# Side-chain replacements in a minibinder for a DUF4254 protein

The target was a DUF4254 domain-containing protein from *Nocardia brasiliensis*.

Target sequence: MKNDLSAPLPTAATVRQSLPDYHQMSEAFQQAVGDKPGCHMILQLGSALAQLHRTSRIQPHRCGEADRRRTELVILIDNWVATHLPGRPGWPGPSTSLGVAADEMAAAQVDADHRLRHWESVGHHSVHEARDRLSKAANRWSDLVAEIVAAQPY

Starting binder sequence: SGYIPLSKEEIEEILARNPANPPRVTRALISILADAGEGDDPAATQRRFIAALKAGDLDEAERLYPP

Structure prediction before any mutation:
């Protein structure tokens, strides 16, 4: 093995790969990839957020507990970002919480999946509204990832 | 209920106490946060789990809530 290779400086593409895109997040929310131990930590945290939203729907008496647990997962996401993507010296961090953005997208995904499964009882307008909300949450996720990426040293 | 909230400060303390294995600590926290324990006394089990994490005892934490 070559002992004198140094780690390359990050590029924008490499930094973008340090955070999942909204497609990967959507797959993790649906438990397609995000609950495997080897996947990106943000995908694991996102999968847990989605699971808590599903639990709240199935067991509404536990919604207060689930809300507090999601707040703690949001803190873990934001801590991960602060630790691994601290930005250039002087950067104050992202303008809003990436953890909150993940939680909002998880909520929107779980709701959209539910309405799609029950489209005959909720109607196609209801499914369309949920998909629109999800699209807006995905856009907010993508914008915030771009903000974090732009702040990293190159 | 059997849920004991964790403050931001407590989460940061747990992460700081386990610097050698950050992904393992995060997965341990996910396992308690995503699924409240179903044992005989989930609040007591969570208290022991959090105490183990604050002491840096990841093996005990994982015995209490296996991944």
């Amino acid at each position: 093995m070559k002992n004198d290779l140094s780690a390359p400086l990050p590029t924008a593409a490499t930094v973008r790969q340090s955070l999942p895109d909204y497609h990967q997040m959507s797959e993790a929310f649906q438990q397609a990839v995000g609950d495997k131990p080897g996947c990106h930590m943000i995908l694991q945290l996102g999968s847990a957020l989605a699971q808590l939203h599903r639990t709240s729907r199935i067991q509404p008496h536990r919604c207060g507990e689930a809300d507090r647990r999601r707040t703690e997962l949001v803190i873990l996401i934001d801590n991960w970002v602060a630790t691994h993507l601290p930005g250039r010296p002087g950067w104050p961090g992202p303008s809003t919480s990436l953890g909150v953005a993940a939680d909002e997208m998880a909520a929107a995904q779980v709701d959209a999946d539910h309405r799609l499964r029950h489209w005959e009882s909720v109607g196609h307008h209801s499914v369309h509204e949920a998909r629109d909300r999800l699209s807006k949450a995905a856009n907010r996720w993508s914008d915030l990832v771009a903000e974090i990426v732009a702040a990293q040293p190159y | 209920s059997g849920y004991i909230p964790l403050s931001k400060e407590e989460i940061e303390e747990i992460l700081a106490r386990n610097p050698a294995n950050p992904p393992r600590v995060t997965r341990a926290l996910i396992s308690i946060l995503a699924d409240a324990g179903e044992g005989d006394d989930p609040a007591a089990t969570q208290r022991r789990f959090i105490a183990a994490l604050k002491a840096g005892d990841l093996d005990e934490a994982e015995r209490l809530y296996p991944p």

All structures and outcomes described here were predicted computationally, and none was tested by experiment.

## 1. A34L

Binder A34, in helix 2, rested against target A48. Replacing it with leucine was predicted to improve binding greatly, and this candidate became the working design. L34 reached target Q51 and L52 as well as A48, and the binder shifted its pose. The larger side chain probably covered nonpolar surface that alanine had left exposed.

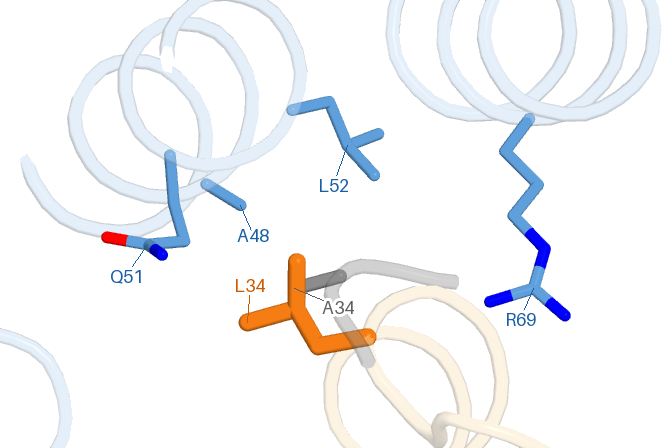
A34L, with the old side chain in gray, the new one in orange and target A48, Q51, L52 and R69 in blue. In every panel, a dashed line is a polar contact in that particular model; only those that persist from model to model count as bonds in the text.

## 2. I11V/L33G

Binder I11, in helix 1, contacted target E72, I75 and L76, while L33, in helix 2, lay against target R69, E72 and L73. With both shortened, predicted affinity was far lower, and the candidate was dropped. V11 lost E72, and G33 kept only its backbone hydrogen bond to R69. Lost packing and a more flexible helix were plausible causes, although the replacements were not examined separately.

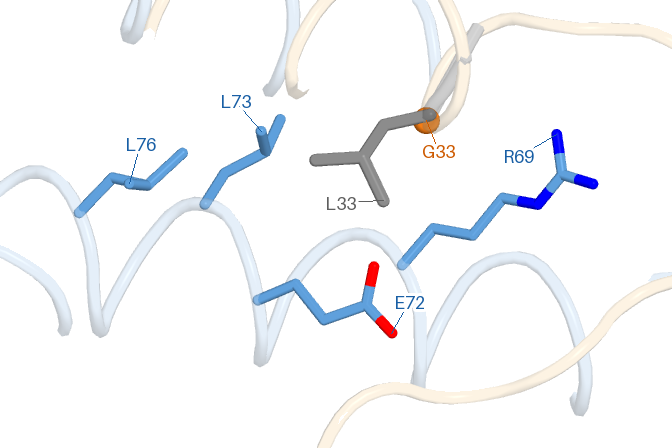
L33G beside target R69, E72, L73 and L76.

## 3. R27E/I30T

In binder helix 2, R27 grazed target M41 and Q44, and I30 sat against target Q44 and L45. The modelled interaction became much weaker with these replacements, and neither was kept. The candidate could not be placed reliably on the target, so its contacts were unknown. The charge reversal, the smaller and more polar threonine, or both may have been responsible.

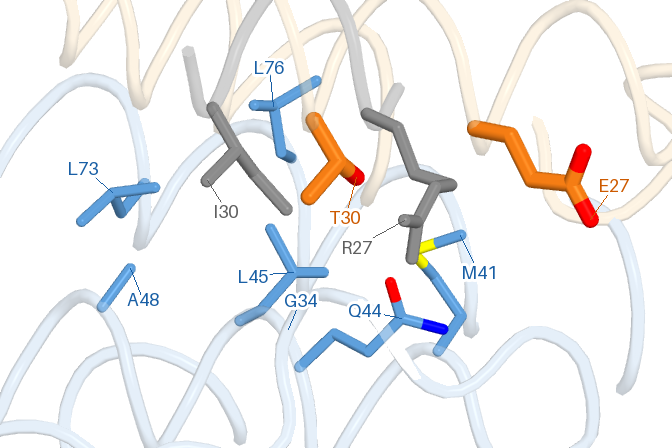
R27E/I30T laid onto the earlier design's pose, near target M41, Q44, L45 and A48.

## 4. R27G

This replacement removed only the binder R27 side chain, which lightly touched target M41 and Q44. It was expected to reduce affinity sharply, so arginine stayed. G27 made no persistent target contact. Because the original contacts were marginal, the penalty may have reflected glycine's tendency to destabilize helices.

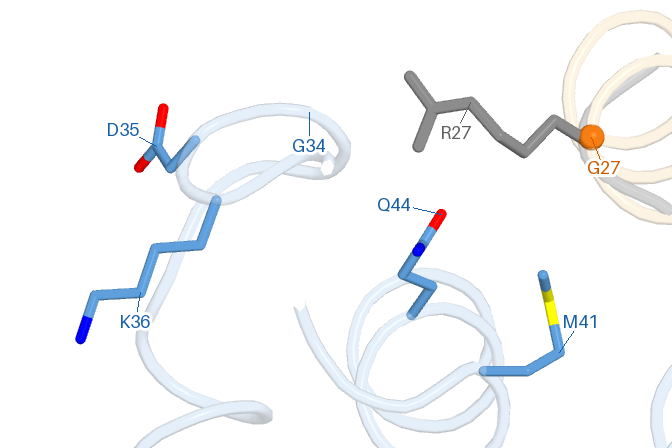
R27G near target G34, D35, K36, M41 and Q44.

## 5. R27H

Binder R27, at the fringe of target M41 and Q44, was next replaced by histidine. Predicted affinity was lower, and the working design was retained. H27 lay against M41 and hydrogen-bonded to Q44, so the contacts did not explain the decline.

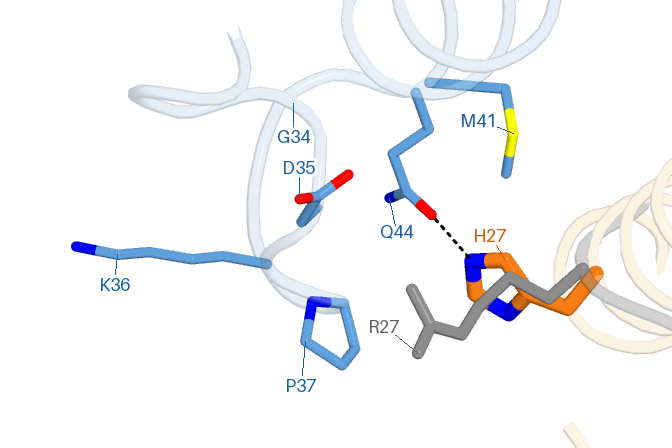
R27H near target P37, M41 and Q44.

## 6. I32Y/D35H

In binder helix 2, I32 brushed target R69, and D35 formed a backbone hydrogen bond to it. The paired replacement was expected to enhance affinity and entered the working design. Y32 and H35 only skimmed R69, whose hydrogen bond to position 35 gave way to one with the backbone of binder A36. Binder L33 lost its packing with R69, and binder S1 its hydrogen bond to target E65. These changes offered no clear reason for the gain, and neither replacement could be credited alone.

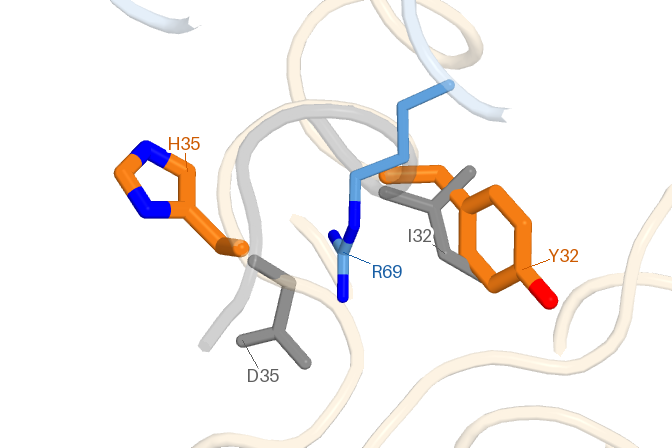
I32Y/D35H beside target R69.

## 7. Y3K/T26I

Binder Y3, in the N-terminal loop, lay across target E65, R69 and E72 and hydrogen-bonded to E72. Binder T26, in helix 2, met target M41 and L45. Replacing both left predicted affinity about the same, and neither was adopted. K3 retained contact with R69 and formed a salt bridge with E72 and a backbone hydrogen bond to E65, possibly offsetting the missing ring. I26 had the same partners as threonine.

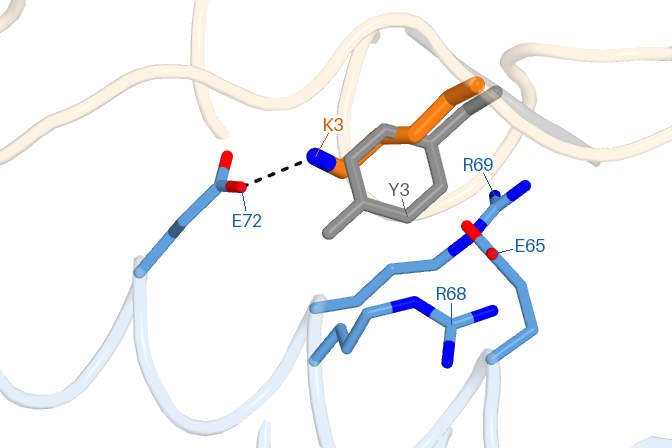
Y3K among target E65, R68, R69 and E72.

## 8. L6N/P23Y

The backbone of binder loop residue L6 hydrogen-bonded to target E72, while P23, in helix 2, just reached target M41. The candidate's modelled interaction was of similar strength, so the working design stood. N6 kept the backbone bond and added packing and further hydrogen bonding with E72. Y23 rested on M41 and hydrogen-bonded to target Q44 and the backbone of target G38. The new polar contacts may merely have repaid the cost of displacing water.

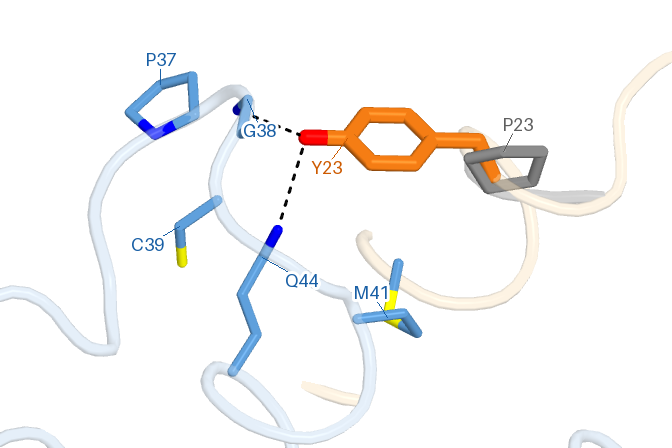
P23Y near target P37, G38, C39, M41 and Q44.

## 9. I30M/L34K

Binder I30 contacted target Q44 and L45, and binder L34 covered target A48, Q51 and L52. Together, the replacements were predicted to impair binding severely and were discarded. M30 preserved the isoleucine's partners, whereas K34 lost Q51 and L52 and only grazed target A48 and R69. This suggested that lysine suited the largely nonpolar patch poorly, although methionine may also have contributed.

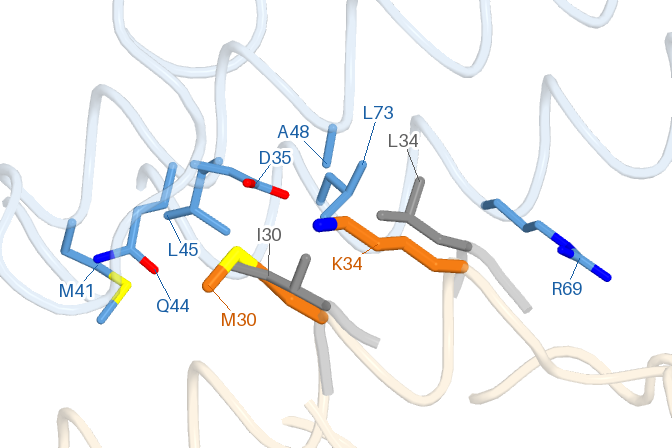
I30M/L34K near target Q44, L45, A48 and R69.

## 10. G2S

Binder G2, in the N-terminal loop, made marginal contact with target E65. Predicted affinity hardly changed with serine, which was not carried forward. S2 touched target R62 and E65 only lightly, consistent with a peripheral position.

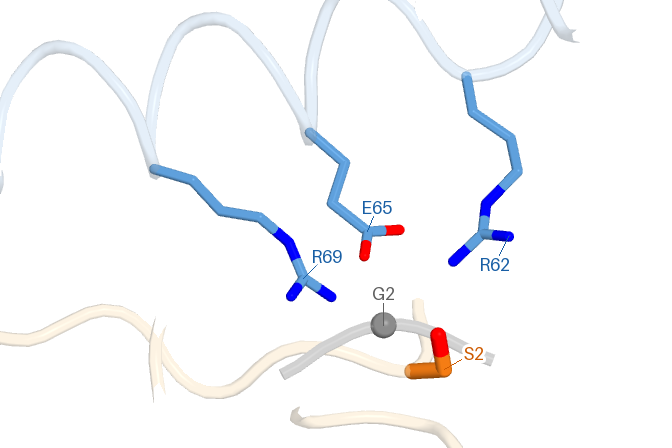
G2S near target R62, E65 and R69.

## 11. R27V

In the working design, binder R27 now leaned on target Q44. Valine was expected to leave affinity about the same and was not adopted. V27 made only glancing contact with target M41 and Q44. Arginine's charge and length therefore seemed dispensable, at least in this background.

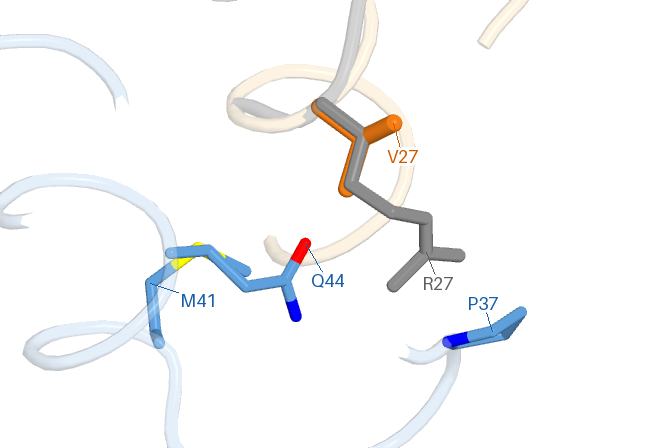
R27V beside target P37, M41 and Q44.

## 12. H35S/R47S

Binder H35 brushed target R69, while R47, in binder helix 3, had no lasting target contact. With serine at both positions, the modelled interaction was essentially as strong, and the working design was unchanged. S35 still skimmed R69, and S47 stayed off the interface. A salt bridge appeared between binder E38 and target R62 without evident net benefit.

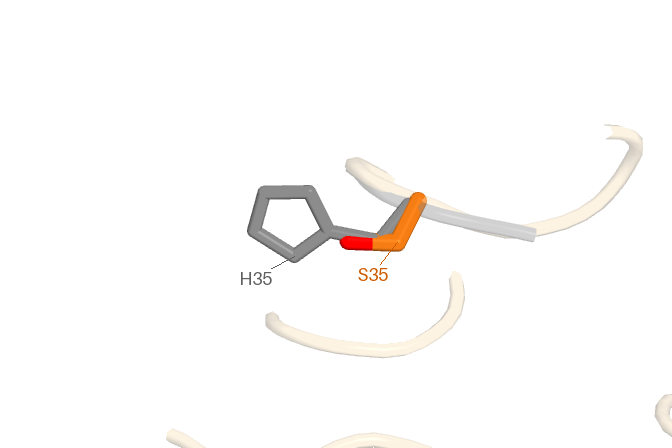
H35S, with no target residue close enough to be drawn.

## 13. P23E/A28L

In binder helix 2, P23 lightly touched target M41, and A28 had no regular partner on the target. Predicted affinity was higher for this candidate, which became the working design. E23 settled against M41, while L28 remained off the interface. Closer contact with M41 or a more stable helix might have explained the gain, but the contributions of the two replacements were unresolved.

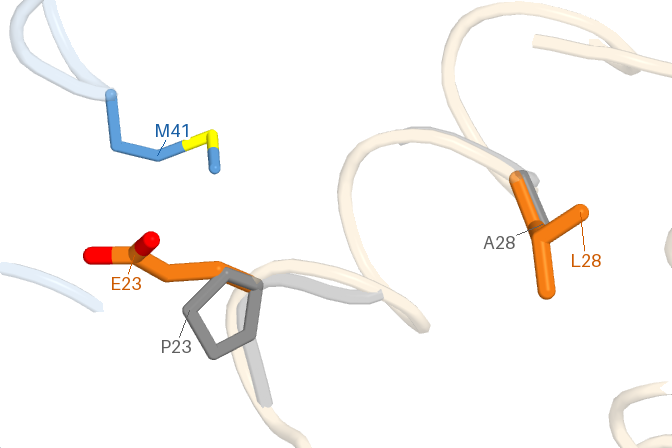
P23E/A28L with target M41.

## 14. Y3E/E38Q

Binder Y3 now spanned target E65, R68, R69 and E72, hydrogen-bonding to E72 and the R69 backbone. Binder loop residue E38 formed salt bridges with target R62 and R69, close to the like-charged E65. The replacements were predicted to impair binding and were set aside. E3 paired with R68 and R69 but brought negative charge near E65, and Q38 made no sustained contact. Loss of ring packing, charge repulsion or loss of the E38 salt bridges could each have contributed.

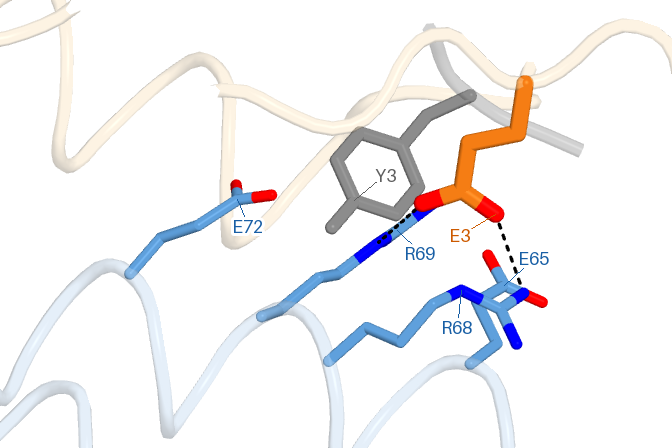
Y3E among target E65, R68, R69 and E72.

## 15. Y3H/E23I

Binder Y3 covered target E65, R68, R69 and E72, and binder E23 lay against target M41. Predicted affinity was little altered by replacing them, and the candidate was not taken forward. H3 packed against R68, R69 and E72 and hydrogen-bonded to E65 and E72, while I23 maintained contact with M41. Another polar ring could apparently stand in for tyrosine, and negative charge at position 23 seemed unnecessary.

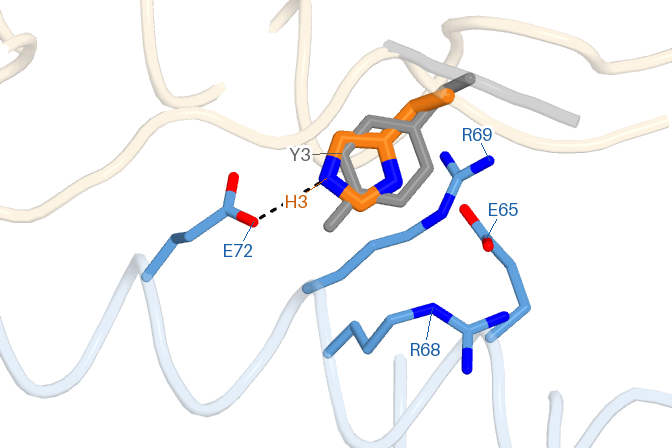
Y3H among target E65, R68, R69 and E72.

## 16. L34H/E38Q

Binder L34 sat on target A48, Q51 and L52, and binder E38 paired with target R62 and R69. The modelled interaction grew weaker when both were replaced, so the working design was kept. H34 reached the same patch as leucine, but Q38 only grazed the arginines. Binder Y3 also lost contact with target R68, and binder L15 with target N79. Histidine's polarity or the missing salt bridges were plausible causes, but E38Q was never examined alone.

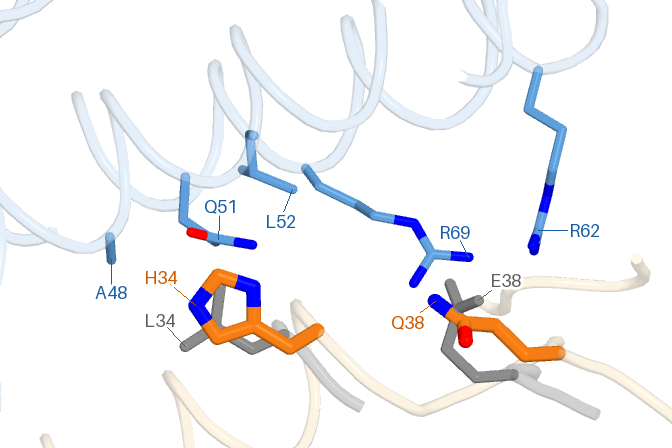
L34H/E38Q near target A48, Q51, L52, R62 and R69.

## Final design and interface preferences

Candidate 13 was the best overall. It carried P23E/A28L/I32Y/A34L/D35H, and its predicted affinity was far higher than that of the starting binder, with a confidently modelled interface.

Final binder sequence: SGYIPLSKEEIEEILARNPANPERVTRLLISYLLHAGEGDDPAATQRRFIAALKAGDLDEAERLYPP

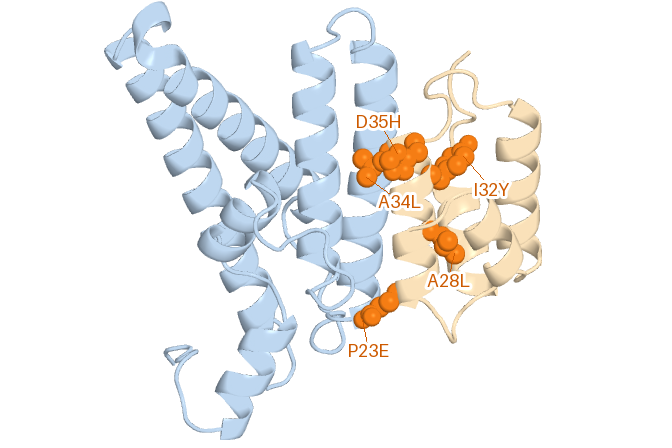
The final complex, with the target in pale blue, the binder in pale orange and side chains that differ from the start as orange spheres.

The predictions favored a nonpolar binder face against the target's helices. The clearest preference was for leucine over alanine at binder position 34, opposite target A48, Q51 and L52. Alongside it, binder I30 met target Q44 and L45, binder L33 met target E72 and L73, and binder I11 met target E72, I75 and L76. Binder K8, L15 and L29 also made contact but were not varied.

Against the target's charged stretch from R62 to E72, the predictions favored tyrosine, histidine or lysine at binder position 3, each able to engage E72, and possibly glutamate at position 38. Binder L6, L33 and A36 added backbone hydrogen bonds. Near target M41 and Q44, binder positions 23 and 26 accepted polar or nonpolar side chains, and position 27 accepted arginine or valine.

The predictions disfavored glycine or histidine at binder position 27. On the less certain evidence of paired replacements, they also argued against shrinking the nonpolar face, placing lysine or histidine at position 34, and introducing glutamate at position 3 or 27.